# A minibinder for a Streptomyces SMI1/KNR4 family protein

The target is an SMI1/KNR4 family protein from Streptomyces, possibly a single domain of it. The site centers on a largely hydrophobic helix, flanked by strands and loops.

Target sequence: MWDDDSEGEYTPLTPSLEQFLTSFVLQETVFGCRNLATTSEPAALPDQSIPLWLDGWYVFEEPSHSFWSVDSALVADISGTRWIGWNGPDAPSAELGKLQMIRG

Starting binder, 90 residues: HDDRDDRARRLRRELRRRQRRYIYRWIRYASDDRERRLVREFLPLYPSWQRRFRSLNDDDPGGRPNVADLVRDFLRKLPRFFRDFYRRYH

The predicted pose of the binder on its target:
């Protein structure tokens, strides 16, 4: 079986409904955390990061979404912007980037 | 400072508006009744899940699991939800 890179013409052009719903839940969960920060200058993810869902399809005709957990924080990279959500009082690692607080 | 906060708030609102438009597109333009039904069964699960995640306090001594643990558990259960749905409509 060929992979998509070797055939190109088998690359799906639209997201599946399952992937759309999954991406929707993940994005809304990050935005729904008690504390929310963002950065347009994301740094490399630290060693303790755990991938949750990587390089999803183009949802809503946008670039891919990727999600991690880093300690107790949720991290989403969406179209070159990183969003960080957490519920606890401790700020997430500065290794995630230069953060701009949105809510908290 | 205030200008950066305003820009970030606007970006968040635009992303959420876009997501809601795509949900309505899937409901309105789904080509088959299974897709419409899946969206309709999925939507009620989300508000209760969102309330649960917002109520977590990661530093509460009695508050286990933390939000990341809860998300990982939910993600493990999503494929089962989809599989059970499609089995009913096969």
């Amino acid at each position: 079986m060929w992979d998509d890179d070797s055939e190109g013409e088998y690359t799906p052009l639209t997201p599946s409904l399952e992937q759309f719903l999954t991406s929707f839940v993940l994005q809304e969960t990050v935005f729904g955390c008690r504390n929310l920060a963002t950065t347009s200058e994301p740094a490399a993810l630290p060693d303790q990061s755990i991938p949750l869902w990587l390089d999803g399809w183009y949802v809503f005709e946008e670039p891919s979404h990727s999600f991690w957990s880093v300690d107790s924080a949720l991290v989403a990279d969406i179209s070159g912007t990183r969003w960080i959500g957490w519920n606890g009082p401790d700020a997430p690692s500065a290794e995630l980037g230069k953060l701009q607080m949105i809510r908290g | 400072h205030d200008d950066r906060d305003d820009r970030a708030r606007r970006l968040r609102r635009e992303l959420r508006r876009r997501q809601r438009r795509y949900i309505y597109r899937w409901i309105r333009y789904a080509s088959d009744d299974r897709e419409r039904r899946l969206v309709r069964e999925f939507l009620p699960l989300y508000p209760s899940w969102q309330r649960r995640f917002r109520s977590l306090n990661d530093d509460d001594p009695g508050g286990r699991p933390n939000v990341a643990d809860l998300v990982r558990d939910f993600l493990r259960k999503l494929p089962r939800f989809f599989r059970d749905f499609y089995r009913r409509y096969h």

All structures and binding effects here, however plausible, are computed predictions rather than measurements. Each mutant is built on and compared with the parent sequence, the best design so far. Mutations are always in the binder.

## Helix 1 and the target helix

Once Gln19 goes to Met and Tyr22 to Gln, the binder is predicted to grip more tightly than the parent sequence. Gln19 touches target Phe24 and hydrogen-bonds to Gln27; methionine gives up that bond but spreads across target Phe20, Ser23, Phe24 and Gln27. Position 22 keeps target Phe20 and loses Phe60. A flexible nonpolar chain plausibly suits this aromatic patch, though neither mutation is tested alone. Both carry forward.

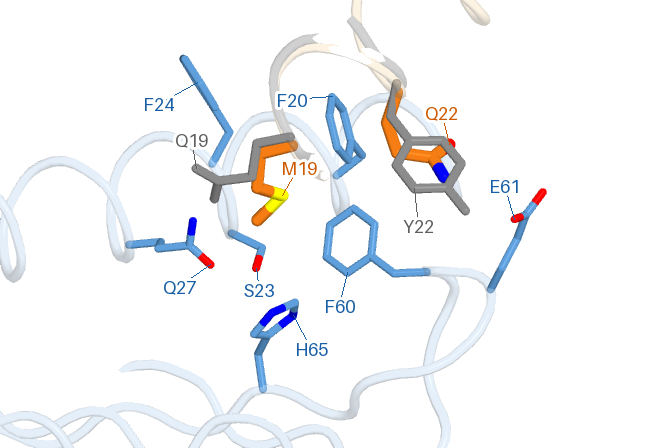
Gln19 to Met and Tyr22 to Gln near target Phe20, Phe24 and Gln27, with old side chains gray, new ones orange and target residues blue. In every panel, a dashed line is a polar contact in that particular model; only those that persist from model to model count as bonds in the text.

Trp26 to Tyr leaves the design a stronger predicted binder. Both rings lie against target Leu17 and Phe20, but tyrosine adds a hydrogen bond to target Thr14, which may explain the gain. Tyr26 is kept.

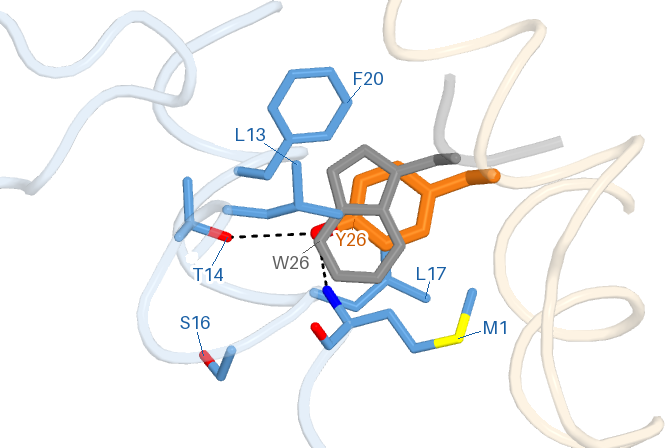
Trp26 to Tyr beside target Thr14, Leu17 and Phe20.

## Around target Glu28 and Phe31

The binder with Arg16 to Tyr is predicted to underperform the parent sequence by far. Arginine rests on target Phe31 and forms a salt bridge with Glu28. Tyrosine still touches Glu28, but loses Phe31 and has no charge to pair with the acid, probably the central cost.

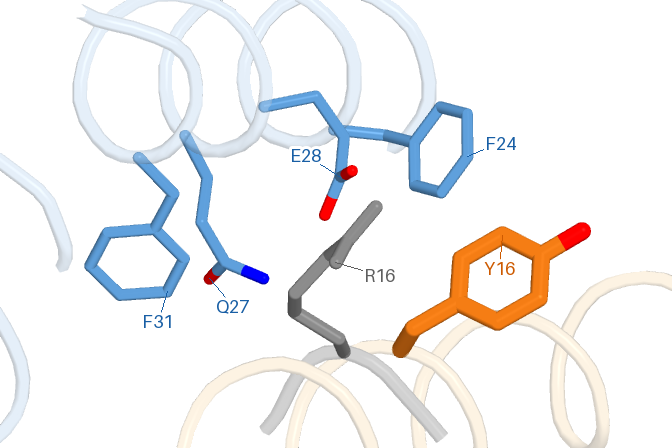
Arg16 to Tyr beside target Glu28 and Phe31.

With Tyr46 to Ser and Arg72 to Ser, computed binding moves sharply downward. In the parent sequence, Tyr46 meets target Phe24 and hydrogen-bonds to Glu28, while Arg72 meets target Leu52 and hydrogen-bonds to Ser69. Serine is probably too short for either role, but the mutant cannot be placed reliably on the target.

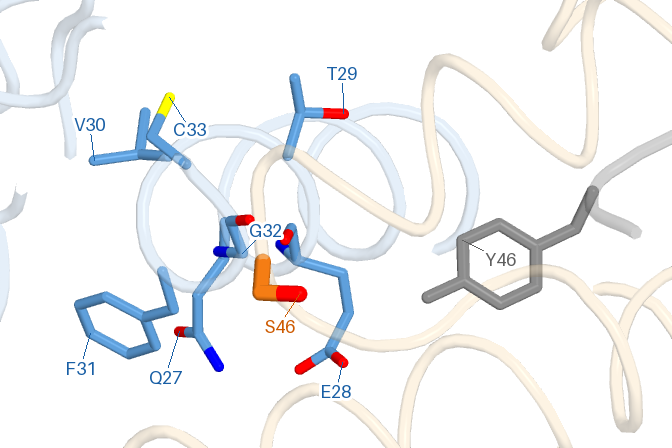
Tyr46 to Ser, overlaid on the earlier design's pose, near target Glu28.

Once Leu11 goes to Val and Arg16 to Lys, the modelled grip is far looser. Leu11 reaches target Thr81 and Trp83, whereas valine finds no lasting partner. Lysine only grazes target Gln27 and Glu28, without arginine's salt bridge or Phe31 contact. Both mutations preserve chemical class, which suggests that reach matters at one or both positions.

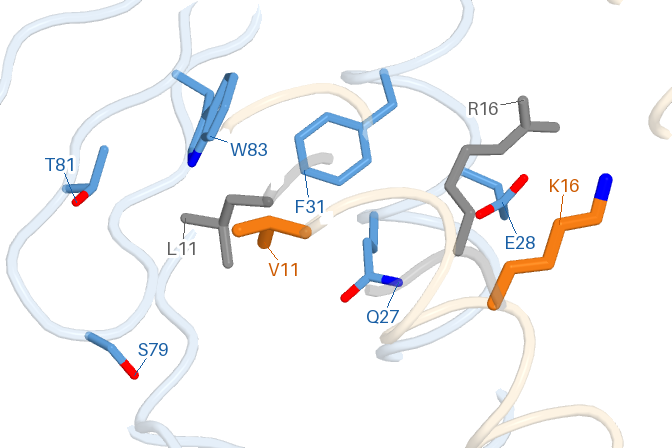
Leu11 to Val and Arg16 to Lys near target Glu28, Phe31 and Trp83.

## The loop and contacts with target Val25 and Phe31

Asp58 to Gly with Phe74 to Lys leaves a much weaker predicted binder. Asp58 only brushes target Arg34, while Phe74 covers target Val25. Placing a charge against that nonpolar side chain could be costly, and glycine may loosen the loop. With no dependable model of this complex, neither idea can be checked.

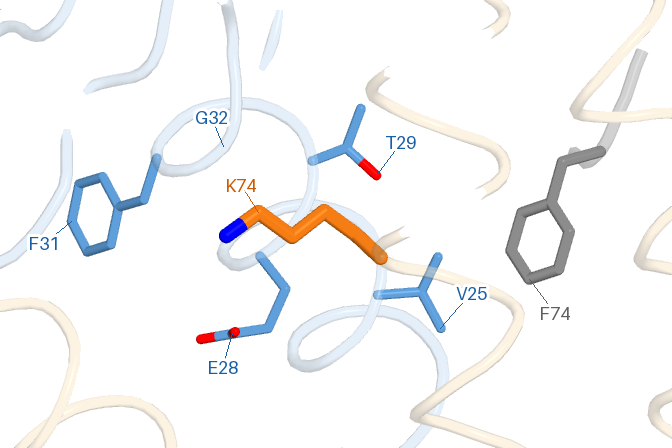
Phe74 to Lys, overlaid on the earlier design's pose, near target Val25.

The binder with Leu15 to Phe and Phe74 to Lys falls far short of the parent sequence in predicted binding. Leu15 sits among target Phe31, Ile78 and Ser79, where a ring might be crowded, but the mutant's placement is again uncertain. Suspicion falls on Lys74, shared with the previous mutant, although it is never tested alone.

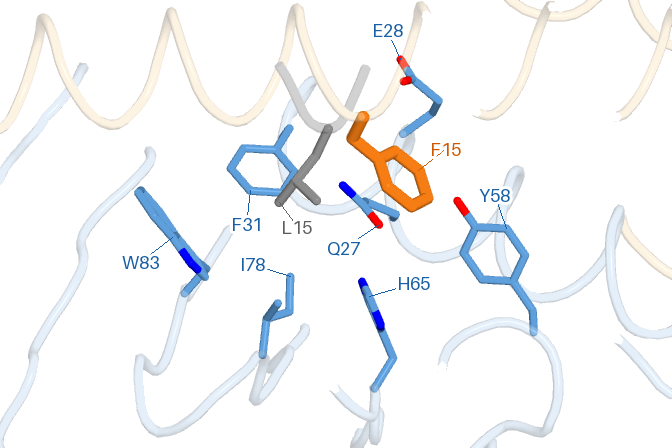
Leu15 to Phe near target Gln27, Phe31 and Ile78.

For Arg12 to Met with Trp49 to Tyr, the direction of predicted binding is steeply upward. Arg12 lies on target Phe31 and Trp83, close to the like charge of target Arg103. Methionine keeps both aromatic contacts and presumably relieves the repulsion. Tyr49, like the tryptophan, touches target Val25 and hydrogen-bonds to Thr29. Elsewhere, binder Val71 gains target Leu26 and Leu52, and binder Tyr46 gains target Val25 while losing its hydrogen bond to Glu28. The two effects cannot be separated, and both mutations join the parent sequence.

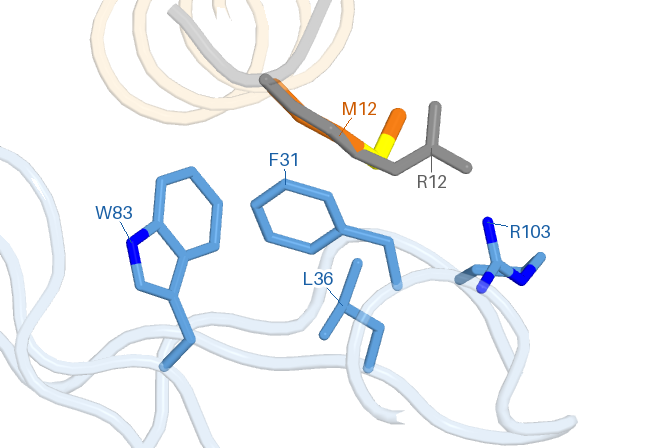
Arg12 to Met beside target Phe31, Trp83 and Arg103.

## Along the target helix from Leu17 to Gln27

Once Leu75 goes to Val and Phe82 to Tyr, the binder is expected to hold far more loosely. Leu75 spans target Leu26, Leu52 and Trp53, but valine reaches only Leu26. Tyr82 stays against target Glu18 and adds hydrogen bonds to its backbone and to Thr22. These new bonds apparently cannot offset a poorly filled hydrophobic pocket.

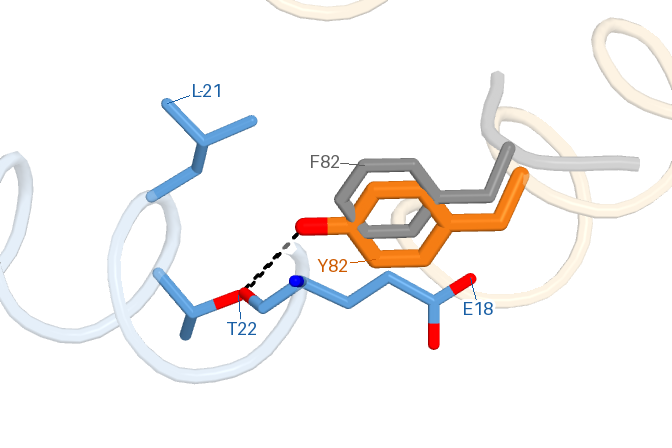
Phe82 to Tyr beside target Glu18, Leu21 and Thr22.

Met19 to Leu with Glu35 to Ala makes a weaker binder in the prediction. Leucine keeps target Phe20, Phe24 and Gln27, exchanging Ser23 for Tyr58. Alanine largely withdraws from target Leu17, which glutamate rests against. Either the branched shape at 19 or the shorter chain at 35 could be responsible.

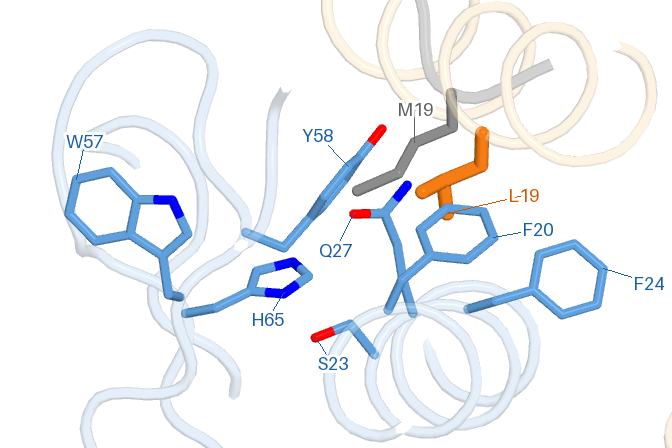
Met19 to Leu among target Phe20, Ser23, Phe24 and Tyr58.

The binder with Leu78 to Arg and Tyr86 to Glu trails the parent sequence by a wide computed margin. Arginine keeps leucine's contact with target Thr22, hydrogen-bonds to it, reaches Trp53 and forms a salt bridge with Glu18. Glu86, however, abandons tyrosine's contacts with target Tyr10, Pro12, Leu13 and Glu18, and the binder shifts. Losing that aromatic anchor may outweigh the new polar contacts.

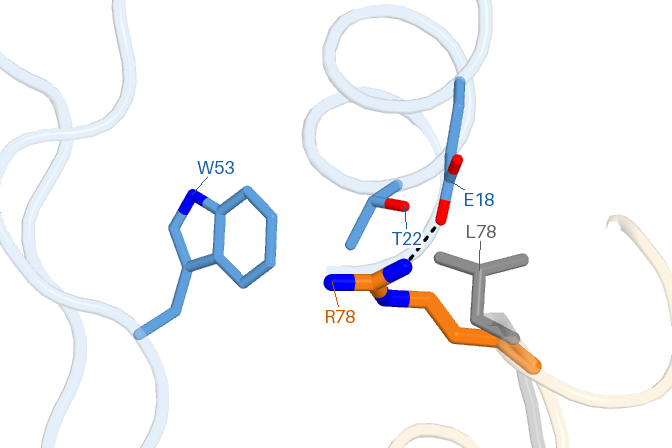
Leu78 to Arg near target Glu18, Thr22 and Trp53.

## Helices 2 and 3 around target Val25 and Thr29

Tyr49 to Met sends predicted binding downward. Methionine touches target Val25 and Thr29 but lacks the hydrogen bond to Thr29. Both tryptophan and tyrosine make that bond, so the position seems to prefer a ring bearing a polar group.

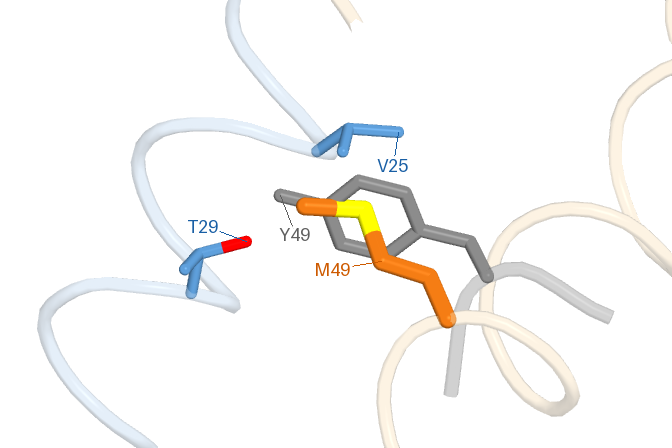
Tyr49 to Met beside target Val25 and Thr29.

Once Tyr46 goes to Glu, the computed grip is much looser. Tyrosine covers target Phe24, Val25 and Glu28. Glutamate loses Val25 and brings its negative charge close to Glu28, so repulsion and reduced packing probably both contribute. A need for the ring would also fit the earlier serine mutant.

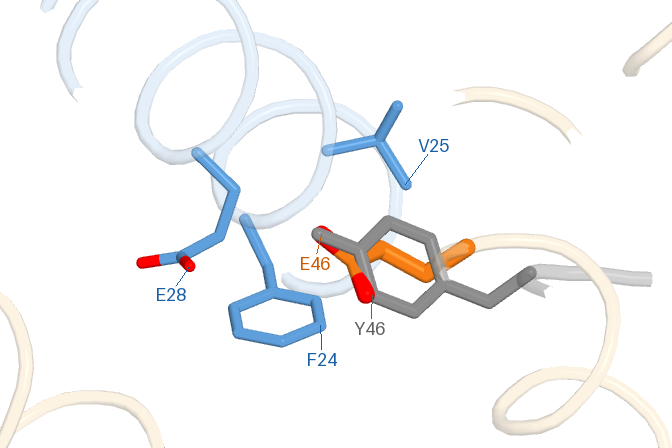
Tyr46 to Glu beside target Phe24, Val25 and Glu28.

Glu35 to Ile with Val71 to Phe leaves a far weaker modelled binder. Position 35 touches target Leu17 either way. Phe71 keeps target Leu52 and Leu74 but trades Leu26 for Thr29, and binder Arg16 and Val39 lose packing against target Glu28 and Leu17, respectively. The ring may be too bulky here, though isoleucine could share the blame.

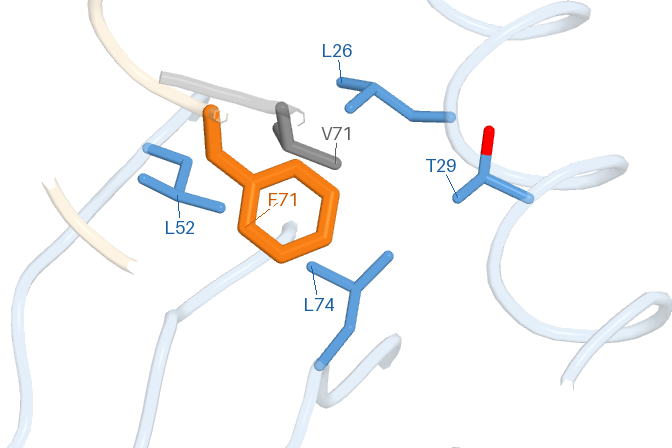
Val71 to Phe among target Leu26, Thr29, Leu52 and Leu74.

The binder with Phe53 to Trp is expected to underperform the parent sequence. Phenylalanine contacts target Thr29 and Gly32, while tryptophan retains only Gly32. Binder Val71 and Leu75 also lose target Leu52 and Trp53, respectively, suggesting that the larger ring unsettles helix 3.

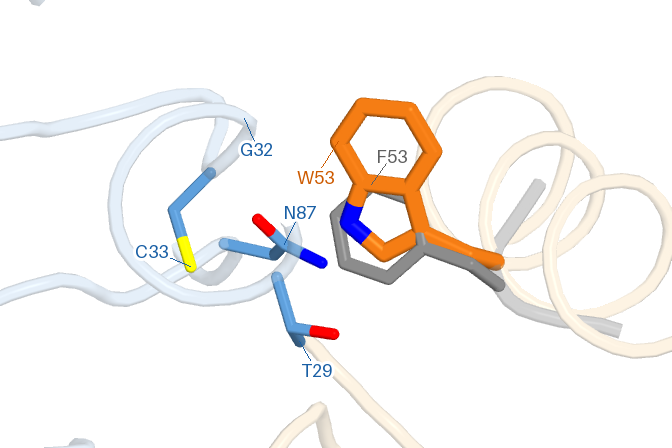
Phe53 to Trp near target Thr29 and Gly32.

## The rim of the interface

With Arg9 to Leu and Arg87 to Met, modelled binding heads downward. Leucine still touches target Ile102 but cannot reproduce arginine's hydrogen bond to its backbone. Position 87 has no stable target contact in either form, so the lost bond is the likelier cause, although an effect within the binder remains possible.

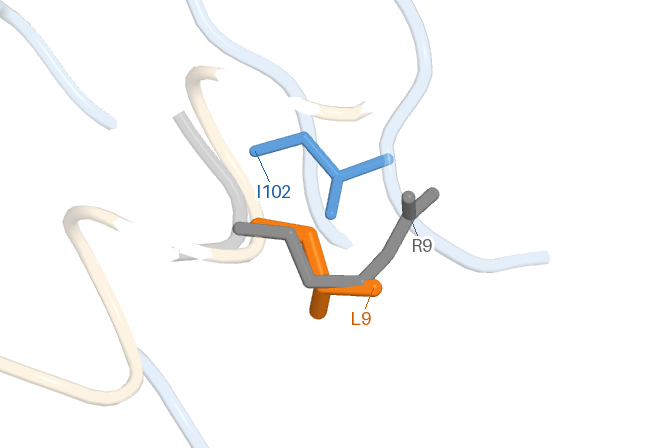
Arg9 to Leu beside target Ile102.

Once Pro61 goes to Gly and His90 to Pro, the binder is predicted to grip more loosely. Glycine scarcely reaches target Pro89, on which Pro61 rests, and Pro90 loses histidine's contact with target Tyr10. The salt bridge from binder Asp59 to target Arg34 also disappears. Lost rim contacts and a more flexible loop may both contribute.

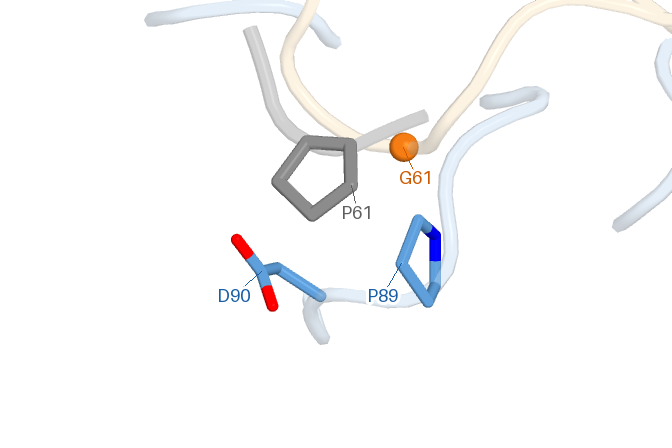
Pro61 to Gly near target Pro89 and Asp90.

## The whole interface

The best design carries Arg12 to Met, Gln19 to Met, Tyr22 to Gln, Trp26 to Tyr and Trp49 to Tyr. It is predicted to bind far better than the start, with a confidently modelled interface.

Final sequence: HDDRDDRARRLMRELRRRMRRQIYRYIRYASDDRERRLVREFLPLYPSYQRRFRSLNDDDPGGRPNVADLVRDFLRKLPRFFRDFYRRYH

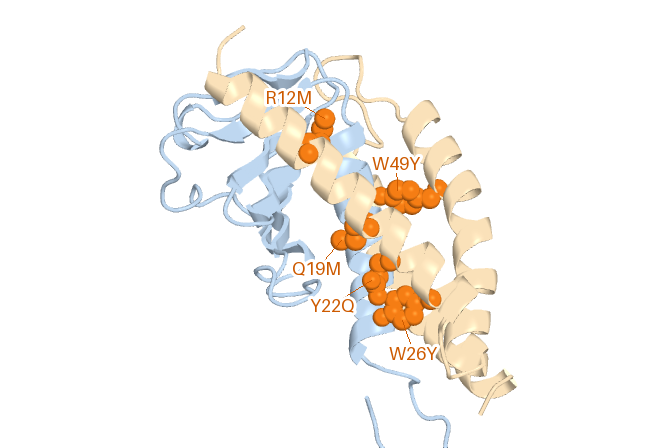
The final complex, with the target pale blue, the binder pale orange and side chains that differ from the start as orange spheres.

The predictions favor a close nonpolar fit around the target helix. On binder helix 1, that means methionine at 12 and 19 against the target's aromatic rings, leucine at 11 and 15, and arginine at 16 to pair with target Glu28. Tyrosine is preferred to tryptophan at 26, although its bond to target Thr14 is absent from the final model.

On binder helix 2, they favor Tyr46, a hydrogen-bonding ring at 49 and Phe53. Evidence from paired mutations, which is less direct, supports keeping binder Val71, Phe74, Leu75 and Tyr86 on helix 3, and Arg9 and Pro61 at the rim.

They disfavor like charges near target Glu28 and probably Arg103, lysine against target Val25, extra bulk at binder positions 53 and 71, and giving up hydrophobic packing in exchange for new polar contacts.